# Fitting a minibinder to a helix of a Brevibacillus LysM protein

A lone methionine sits partway along a helical stretch of the target, a LysM domain-containing protein from Brevibacillus. Leucines and valines run to either side of it, bordered by charged residues, and a 68-residue minibinder lays two helices along this strip.

Target sequence: MNYTVRAGDTLNSIAARFGVPVQELIRVNNIAYPYYIYVGQNLYIPVSTTPAPTSDVERRLTRVENRVDALRDDYTKLDDRVDRLETRMNRLEARVTRLERIVPAPPPTPTVRPTPRPTATPRPR

Starting binder: SKEEERLIRTTNDLEDEIDELEAEVDAEERNNGKGLRPLVRKFYRQKRKFYRLRRRLARARAKRDALQ

Here is the predicted structure of the unmutated complex.
């Protein structure tokens, strides 16, 4: 964009106001040492340029954003596991509560070793 | 992160304990409840651990979401 120098402007103040590095402002306008500017002078302001300091900040910010997104995805997977665990616990609680209501004198099936293989056919529900 | 790994390990441990409790409940259903009191206490202990885990997970997610 173009900017006209006003009274009291410096290259540093203009660069700061538009968020560009002063070195880029100097380079693109071909300003020679000792870097004088004059009221009424037109300067091109490289606001769409990505200088090395701005580029480095964007790169670091992008890296932080990607890490936060990855951590959020991991917590979503863990939250799904915890929800499924809650369902299992609720079903187990209903079974335990039912057991608490059974009277202690049931018909005597003796202490047979009863554990057939339940894992061959997983019990849904 | 260290907190995430701790939450995963706690989740794994709870899944293992619930697997064991399911097997113990299956055995007690066949034995008409003779070992029921310790089983009930064990179940409610794990239930308390579960809800502590859920609160910790919710806090950890909230902290991560706040970074966005």
């Amino acid at each position: 964009m173009n900017y006209t120098v006003r009274a009291g402007d410096t290259l540093n103040s203009i660069a700061a106001r538009f968020g560009v590095p002063v070195q880029e402002l100097i380079r693109v306008n071909n300003i020679a040492y000792p870097y004088y500017i004059y009221v009424g002078q037109n300067l091109y302001i490289p606001v769409s340029t990505t200088p090395a300091p701005t580029s480095d900040v964007e790169r670091r910010l992008t890296r932080v954003e990607n890490r936060v997104d990855a951590l959020r995805d991991d917590y979503t997977k863990l939250d799904d596991r915890v929800d499924r665990l809650e369902t299992r616990m609720n079903r187990l609680e209903a079974r335990v509560t039912r057991l608490e209501r059974i009277v202690p004198a049931p018909p005597p099936t003796p202490t047979v070793r009863p554990t057939p293989r339940p894992t061959a056919t997983p019990r849904p529900r | 992160s260290k907190e995430e790994e701790r939450l995963i390990r706690t989740t794994n441990d709870l899944e293992d304990e619930i697997d064991e409790l399911e097997a113990e409940v299956d055995a007690e259903e066949r034995n008409n409840g003779k070992g029921l009191r310790p089983l009930v206490r064990k179940f409610y202990r794990q239930k308390r651990k579960f809800y502590r885990l859920r609160r910790r997970l919710a806090r950890a997610r909230a902290k991560r979401d706040a970074l966005q």

All structures and outcomes here are computed, and none comes from an assay. Each mutant is compared with the parent sequence, the best binder so far, and its replacements are kept only if it ranks higher.

## Around target Arg95 and Glu100

What's the binding verdict on Glu29→Gln? Binder Glu29 forms a salt bridge with target Arg95 and rests against Leu99. The prediction is indifferent: no real change. Glutamine hydrogen-bonds to Arg95 and still meets Leu99, so a neutral polar partner seems sufficient.

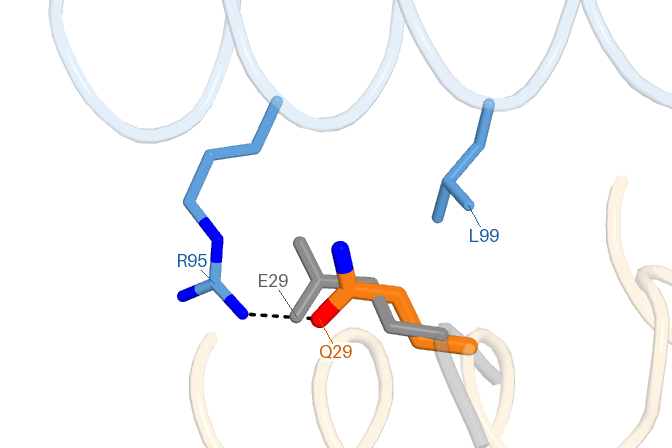
Glu29→Gln, with the old side chain gray, the new one orange, and target Arg95 and Leu99 blue. Each close-up shows one of several predicted models, with close polar atoms joined by dashes; some don't hold up in repeat predictions, and the text doesn't count them.

Does Glu29→Leu/Tyr44→Trp/Asp65→Met strengthen, weaken or preserve binding? Binder Glu29 pairs with target Arg95, Tyr44 hydrogen-bonds to target Glu93, and Asp65 has no steady partner. It weakens binding, by this estimate. The mutant cannot be placed reliably on the target. Losing a polar partner for Arg95 may matter, but no single replacement can be blamed.

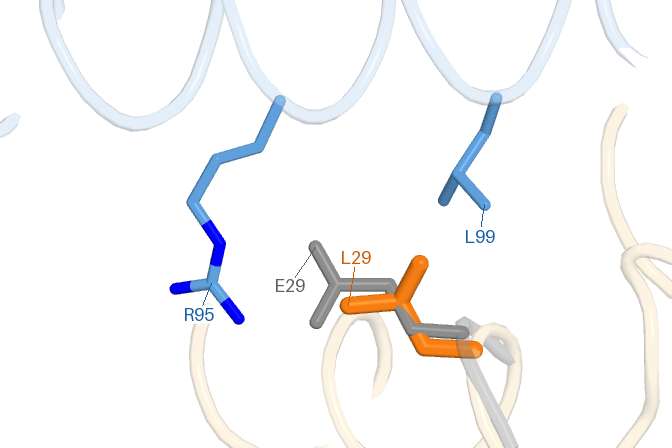
Glu29→Leu laid onto the parent's pose, beside target Arg95 and Leu99.

What does Val40→Phe do to affinity? Binder Val40 lies against target Glu100. Predicted affinity falls. No dependable model of the complex emerges, so it is only an inference that the ring is too bulky here.

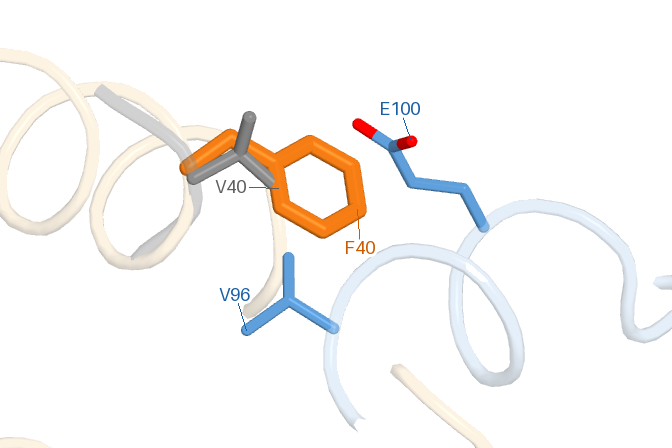
Val40→Phe laid onto the parent's pose, beside target Val96 and Glu100.

## The central hydrophobic strip

Does binding survive Leu53→Arg intact? Binder Leu53, in the second helix, only grazes target Val82. Yes, binding is predicted to stay about the same. Arginine finds no steady partner, and small packing gains and losses appear elsewhere. The position is probably peripheral enough to accept a charge.

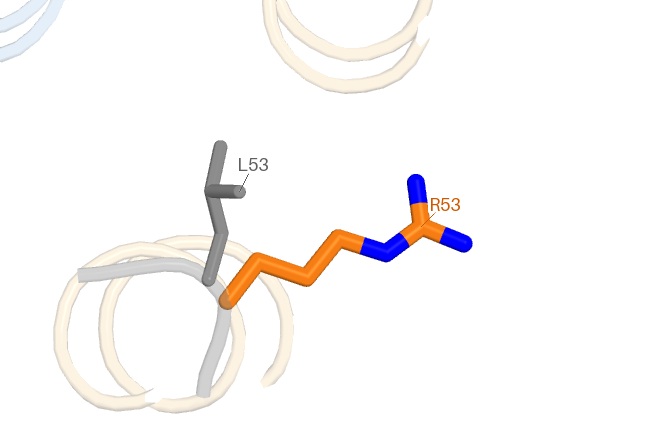
Leu53→Arg, with no target residue near enough to draw.

What's the verdict on Thr11→Lys? Binder Thr11, in the first helix, nestles against target Leu78 and Arg81. Unfavorable: weaker predicted binding. The mutant's placement is uncertain, but a long, positive side chain could crowd this spot and repel Arg81.

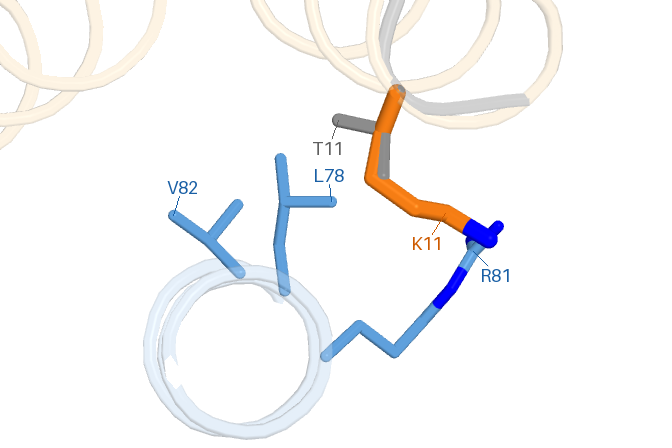
Thr11→Lys laid onto the parent's pose, beside target Leu78, Arg81 and Val82.

Would Gln46→Phe strengthen, weaken or preserve binding? Binder Gln46, in the second helix, makes no lasting target contact. It strengthens binding, by this estimate, and Phe46 joins the parent sequence. The ring settles on target Met89, as does binder Tyr51, although binder Tyr44 loses its hydrogen bond. Methionine's flexible, sulfur-containing side chain suits aromatic neighbors, which may explain the gain.

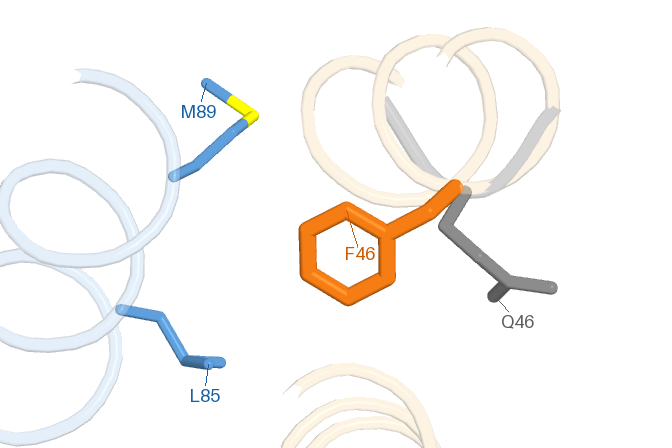
Gln46→Phe beside target Leu85 and Met89.

How does Leu53→Val affect affinity? In the current parent sequence, binder Leu53 rests on target Val82. Computed affinity holds steady. The shorter valine scarcely reaches Val82, suggesting that this contact contributes little.

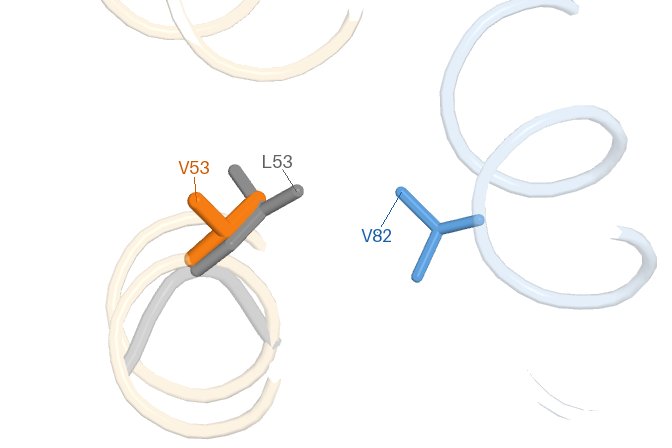
Leu53→Val beside target Val82.

Does binding survive Leu57→Arg intact? Binder Leu57 sits among target Tyr75, Leu78, Asp79 and Val82. No, it is predicted to weaken. Arginine gains a salt bridge to Asp79 but leaves Tyr75 and Leu78, and binder Ala60 and Arg61 also lose touch with Tyr75. The ion pair apparently cannot repay the lost hydrophobic packing.

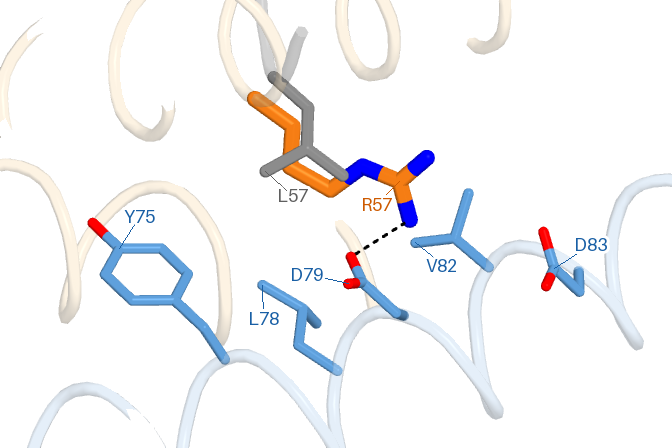
Leu57→Arg beside target Tyr75, Leu78, Asp79, Val82 and Asp83.

## The charged borders

What's the binding verdict on Asn12→Asp? Binder Asn12 hydrogen-bonds to target Arg81. Indifferent: no real change is predicted. Aspartate makes a salt bridge instead, perhaps adding little because binder Glu15 already pairs with that arginine.

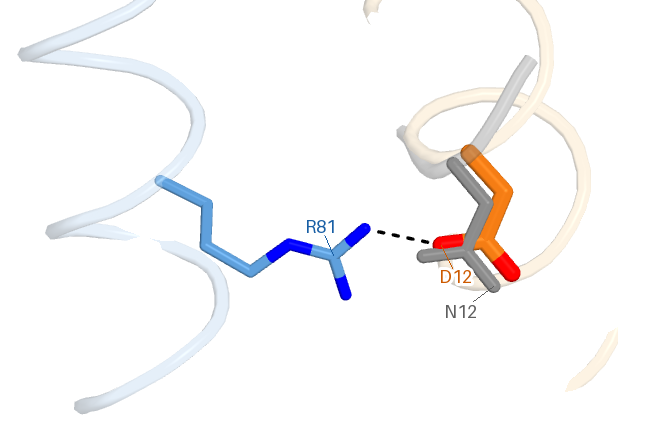
Asn12→Asp beside target Arg81.

Is Glu15→Gln/Glu29→Arg/Arg54→Met likely to strengthen, weaken or preserve binding? Each original binder residue is in a salt bridge: Glu15 with target Arg81, Glu29 with target Arg95 and Arg98, and Arg54 with target Glu86. Binding weakens greatly, by this estimate, and no trustworthy bound arrangement is found. Removing complementary charges while putting arginine near other arginines is a plausible cause, though the individual effects cannot be separated.

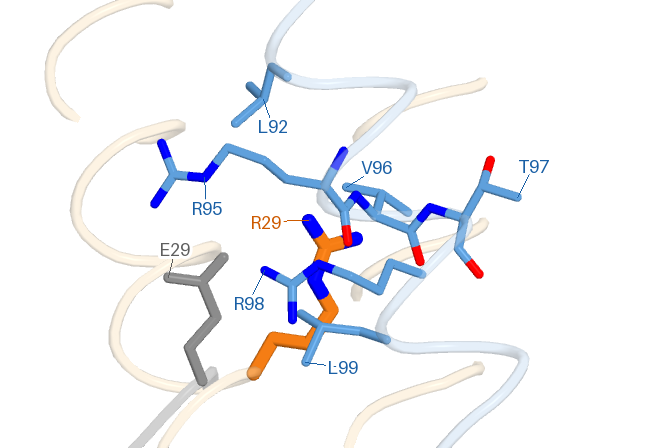
Glu29→Arg laid onto the parent's pose, near target residues including Arg95, Arg98 and Leu99.

What does Tyr44→Asn do to affinity? Binder Tyr44 now only brushes target Glu93. Nothing meaningful happens to predicted affinity. Asparagine has no steady target contact, and there was probably little to lose.

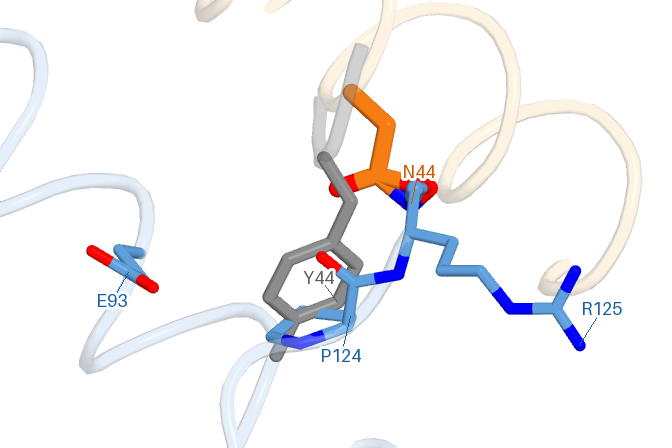
Tyr44→Asn with target Glu93, Pro124 and Arg125.

Does binding come through Asp19→Glu intact? Binder Asp19 forms a salt bridge with target Arg88. Yes, it is intact in the model. Glutamate hardly engages Arg88, but binder Leu14 and Phe46 gain contact with target Leu85. That packing, or binder Glu22 as another partner for Arg88, may compensate.

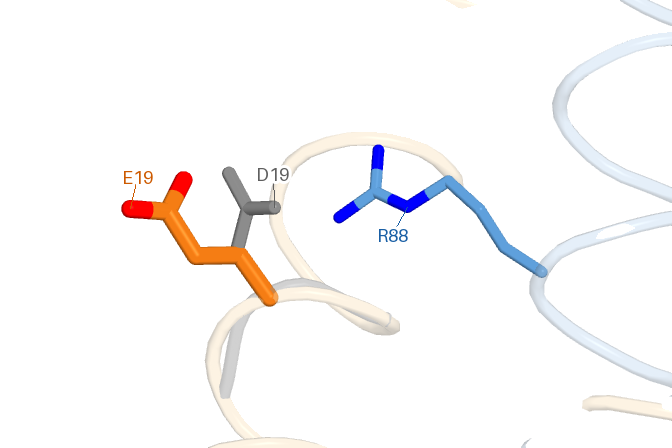
Asp19→Glu beside target Arg88.

## The target's Tyr75 patch and the arginine flank

What's the verdict on Glu4→Leu? Binder Glu4 touches target Leu71, Asp74 and Tyr75, bringing its negative charge close to that of Asp74. Favorable: stronger predicted binding, and Leu4 is carried forward. Leucine lies against Asp74 and Tyr75, while more packing appears at target Leu85 and Leu92. It likely helps by relieving repulsion and offering the tyrosine a nonpolar neighbor.

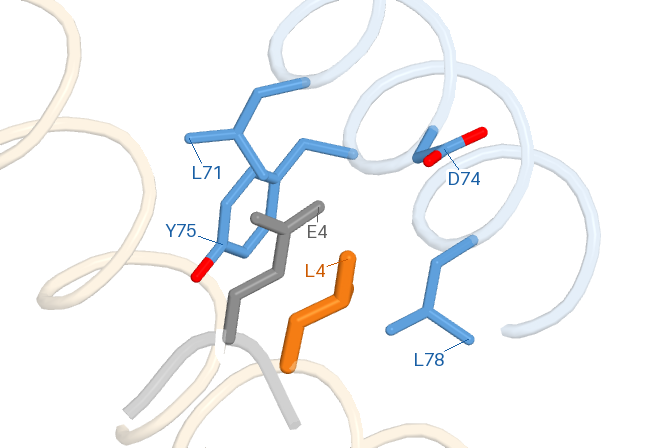
Glu4→Leu beside target Leu71, Asp74, Tyr75 and Leu78.

Does Glu15→Asp strengthen, weaken or preserve binding? Binder Glu15 pairs with target Arg81 and leans on Leu85. It preserves binding, by this estimate. Aspartate keeps the salt bridge but no longer reaches Leu85, so the extra length seems dispensable.

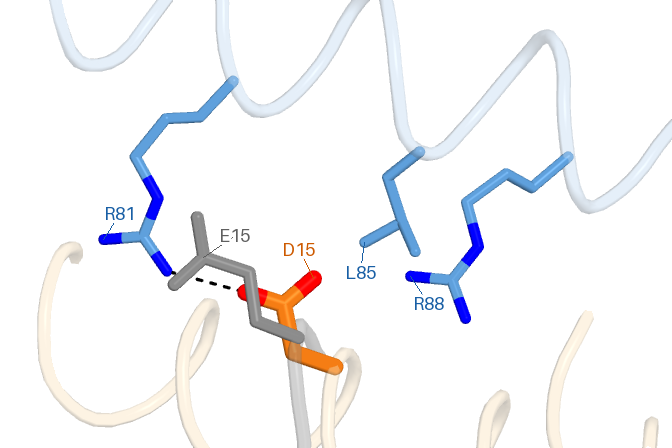
Glu15→Asp beside target Arg81, Leu85 and Arg88.

What does Glu28→Arg/Leu53→Met/Arg64→Phe do to affinity? Binder Glu28 skims target Leu99, Leu53 meets target Val82, and Arg64 lies across target Leu71 and Tyr75. It raises predicted affinity, and all three replacements enter the parent sequence. Arg28 and Met53 keep much the same contacts, while Phe64 extends its packing to target Val68 and Arg72. Binder Tyr51 and Gln68 gain hydrogen bonds to target Glu86 and Arg72, respectively. Broader coverage by the ring is one possible reason, but the credit belongs to the set.

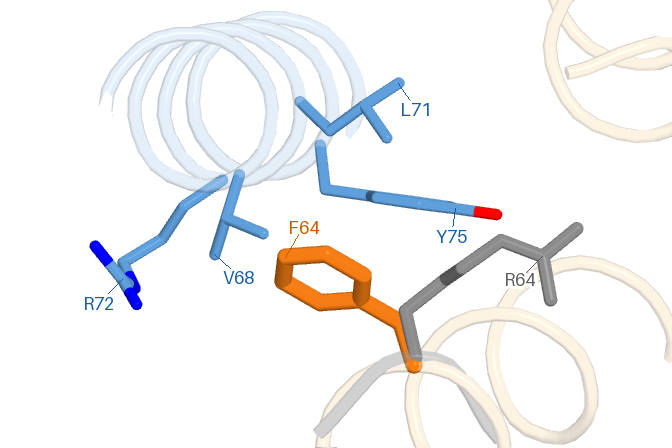
Arg64→Phe beside target Val68, Leu71, Arg72 and Tyr75.

Does binding survive Asp26→His intact? Binder Asp26 forms a salt bridge with target Arg95. Yes, modelled binding is about the same. Histidine makes only glancing contact, but binder Glu29 may be partner enough for Arg95.

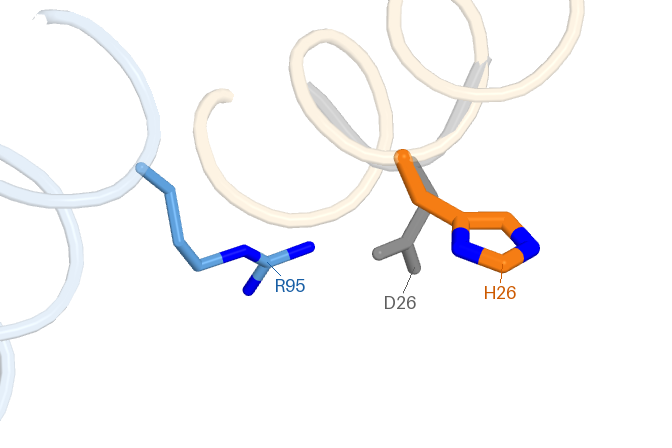
Asp26→His beside target Arg95.

What's the binding verdict on Ile8→Glu? Binder Ile8 rests on target Leu78. Indifferent: no real change is expected. Glutamate still meets Leu78, possibly through its methylene groups while the charge faces water.

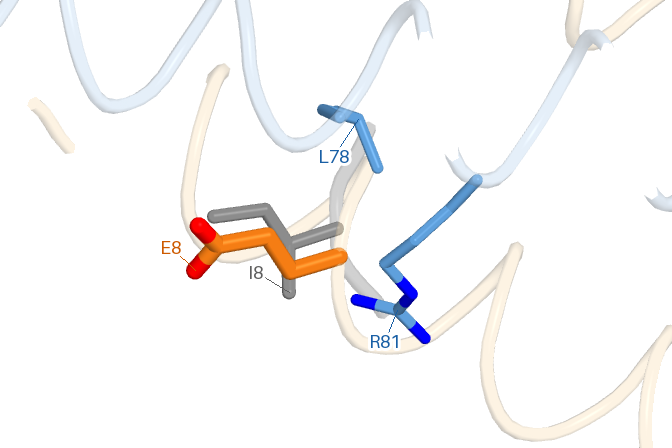
Ile8→Glu beside target Leu78 and Arg81.

## The whole interface

The best-ranked binder is: SKELERLIRTTNDLEDEIDELEAEVDARERNNGKGLRPLVRKFYRFKRKFYRMRRRLARARAKFDALQ

It carries Glu4→Leu/Glu28→Arg/Gln46→Phe/Leu53→Met/Arg64→Phe. Its interface is modelled with confidence, and its predicted binding is far better than that of the starting binder.

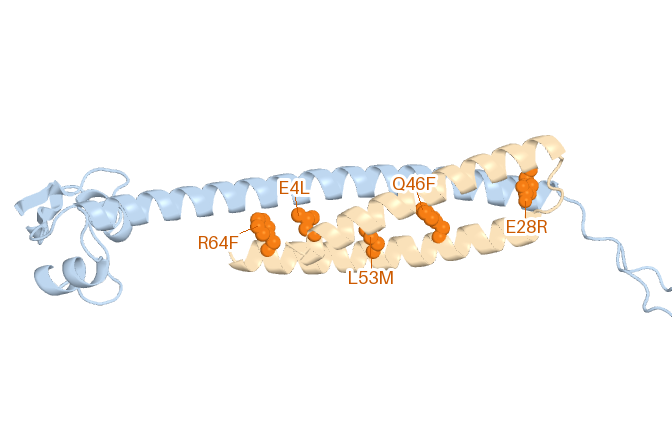
The final complex, with the target pale blue, the binder pale orange, and side chains that differ from the start as orange spheres.

The predictions favor hydrophobic cover along the target helix. That means an aromatic ring at binder position 46, joining Phe43 and Phe50 around target Met89, and leucines at binder positions 4 and 57 beside target Tyr75. Binder Phe64 fits this pattern, although it is never tested alone. The compact Thr11 and Val40 fare better than the larger residues tried in their places.

Along the borders, the favored binder presents acidic or polar side chains to target Arg81, Arg88 and Arg95, notably from positions 15, 22 and 29. Its basic Lys47, Arg54 and Arg61 face the target's acidic flank. Binder positions 8, 12, 19, 26, 44 and 53 tolerate the single replacements tried.

The predictions argue against an acid beside target Asp74, lysine at binder position 11, a bulky ring at 40, and trading the packing at 57 for a salt bridge. An individual ion pair can often be spared, but disrupting several together is strongly disfavored.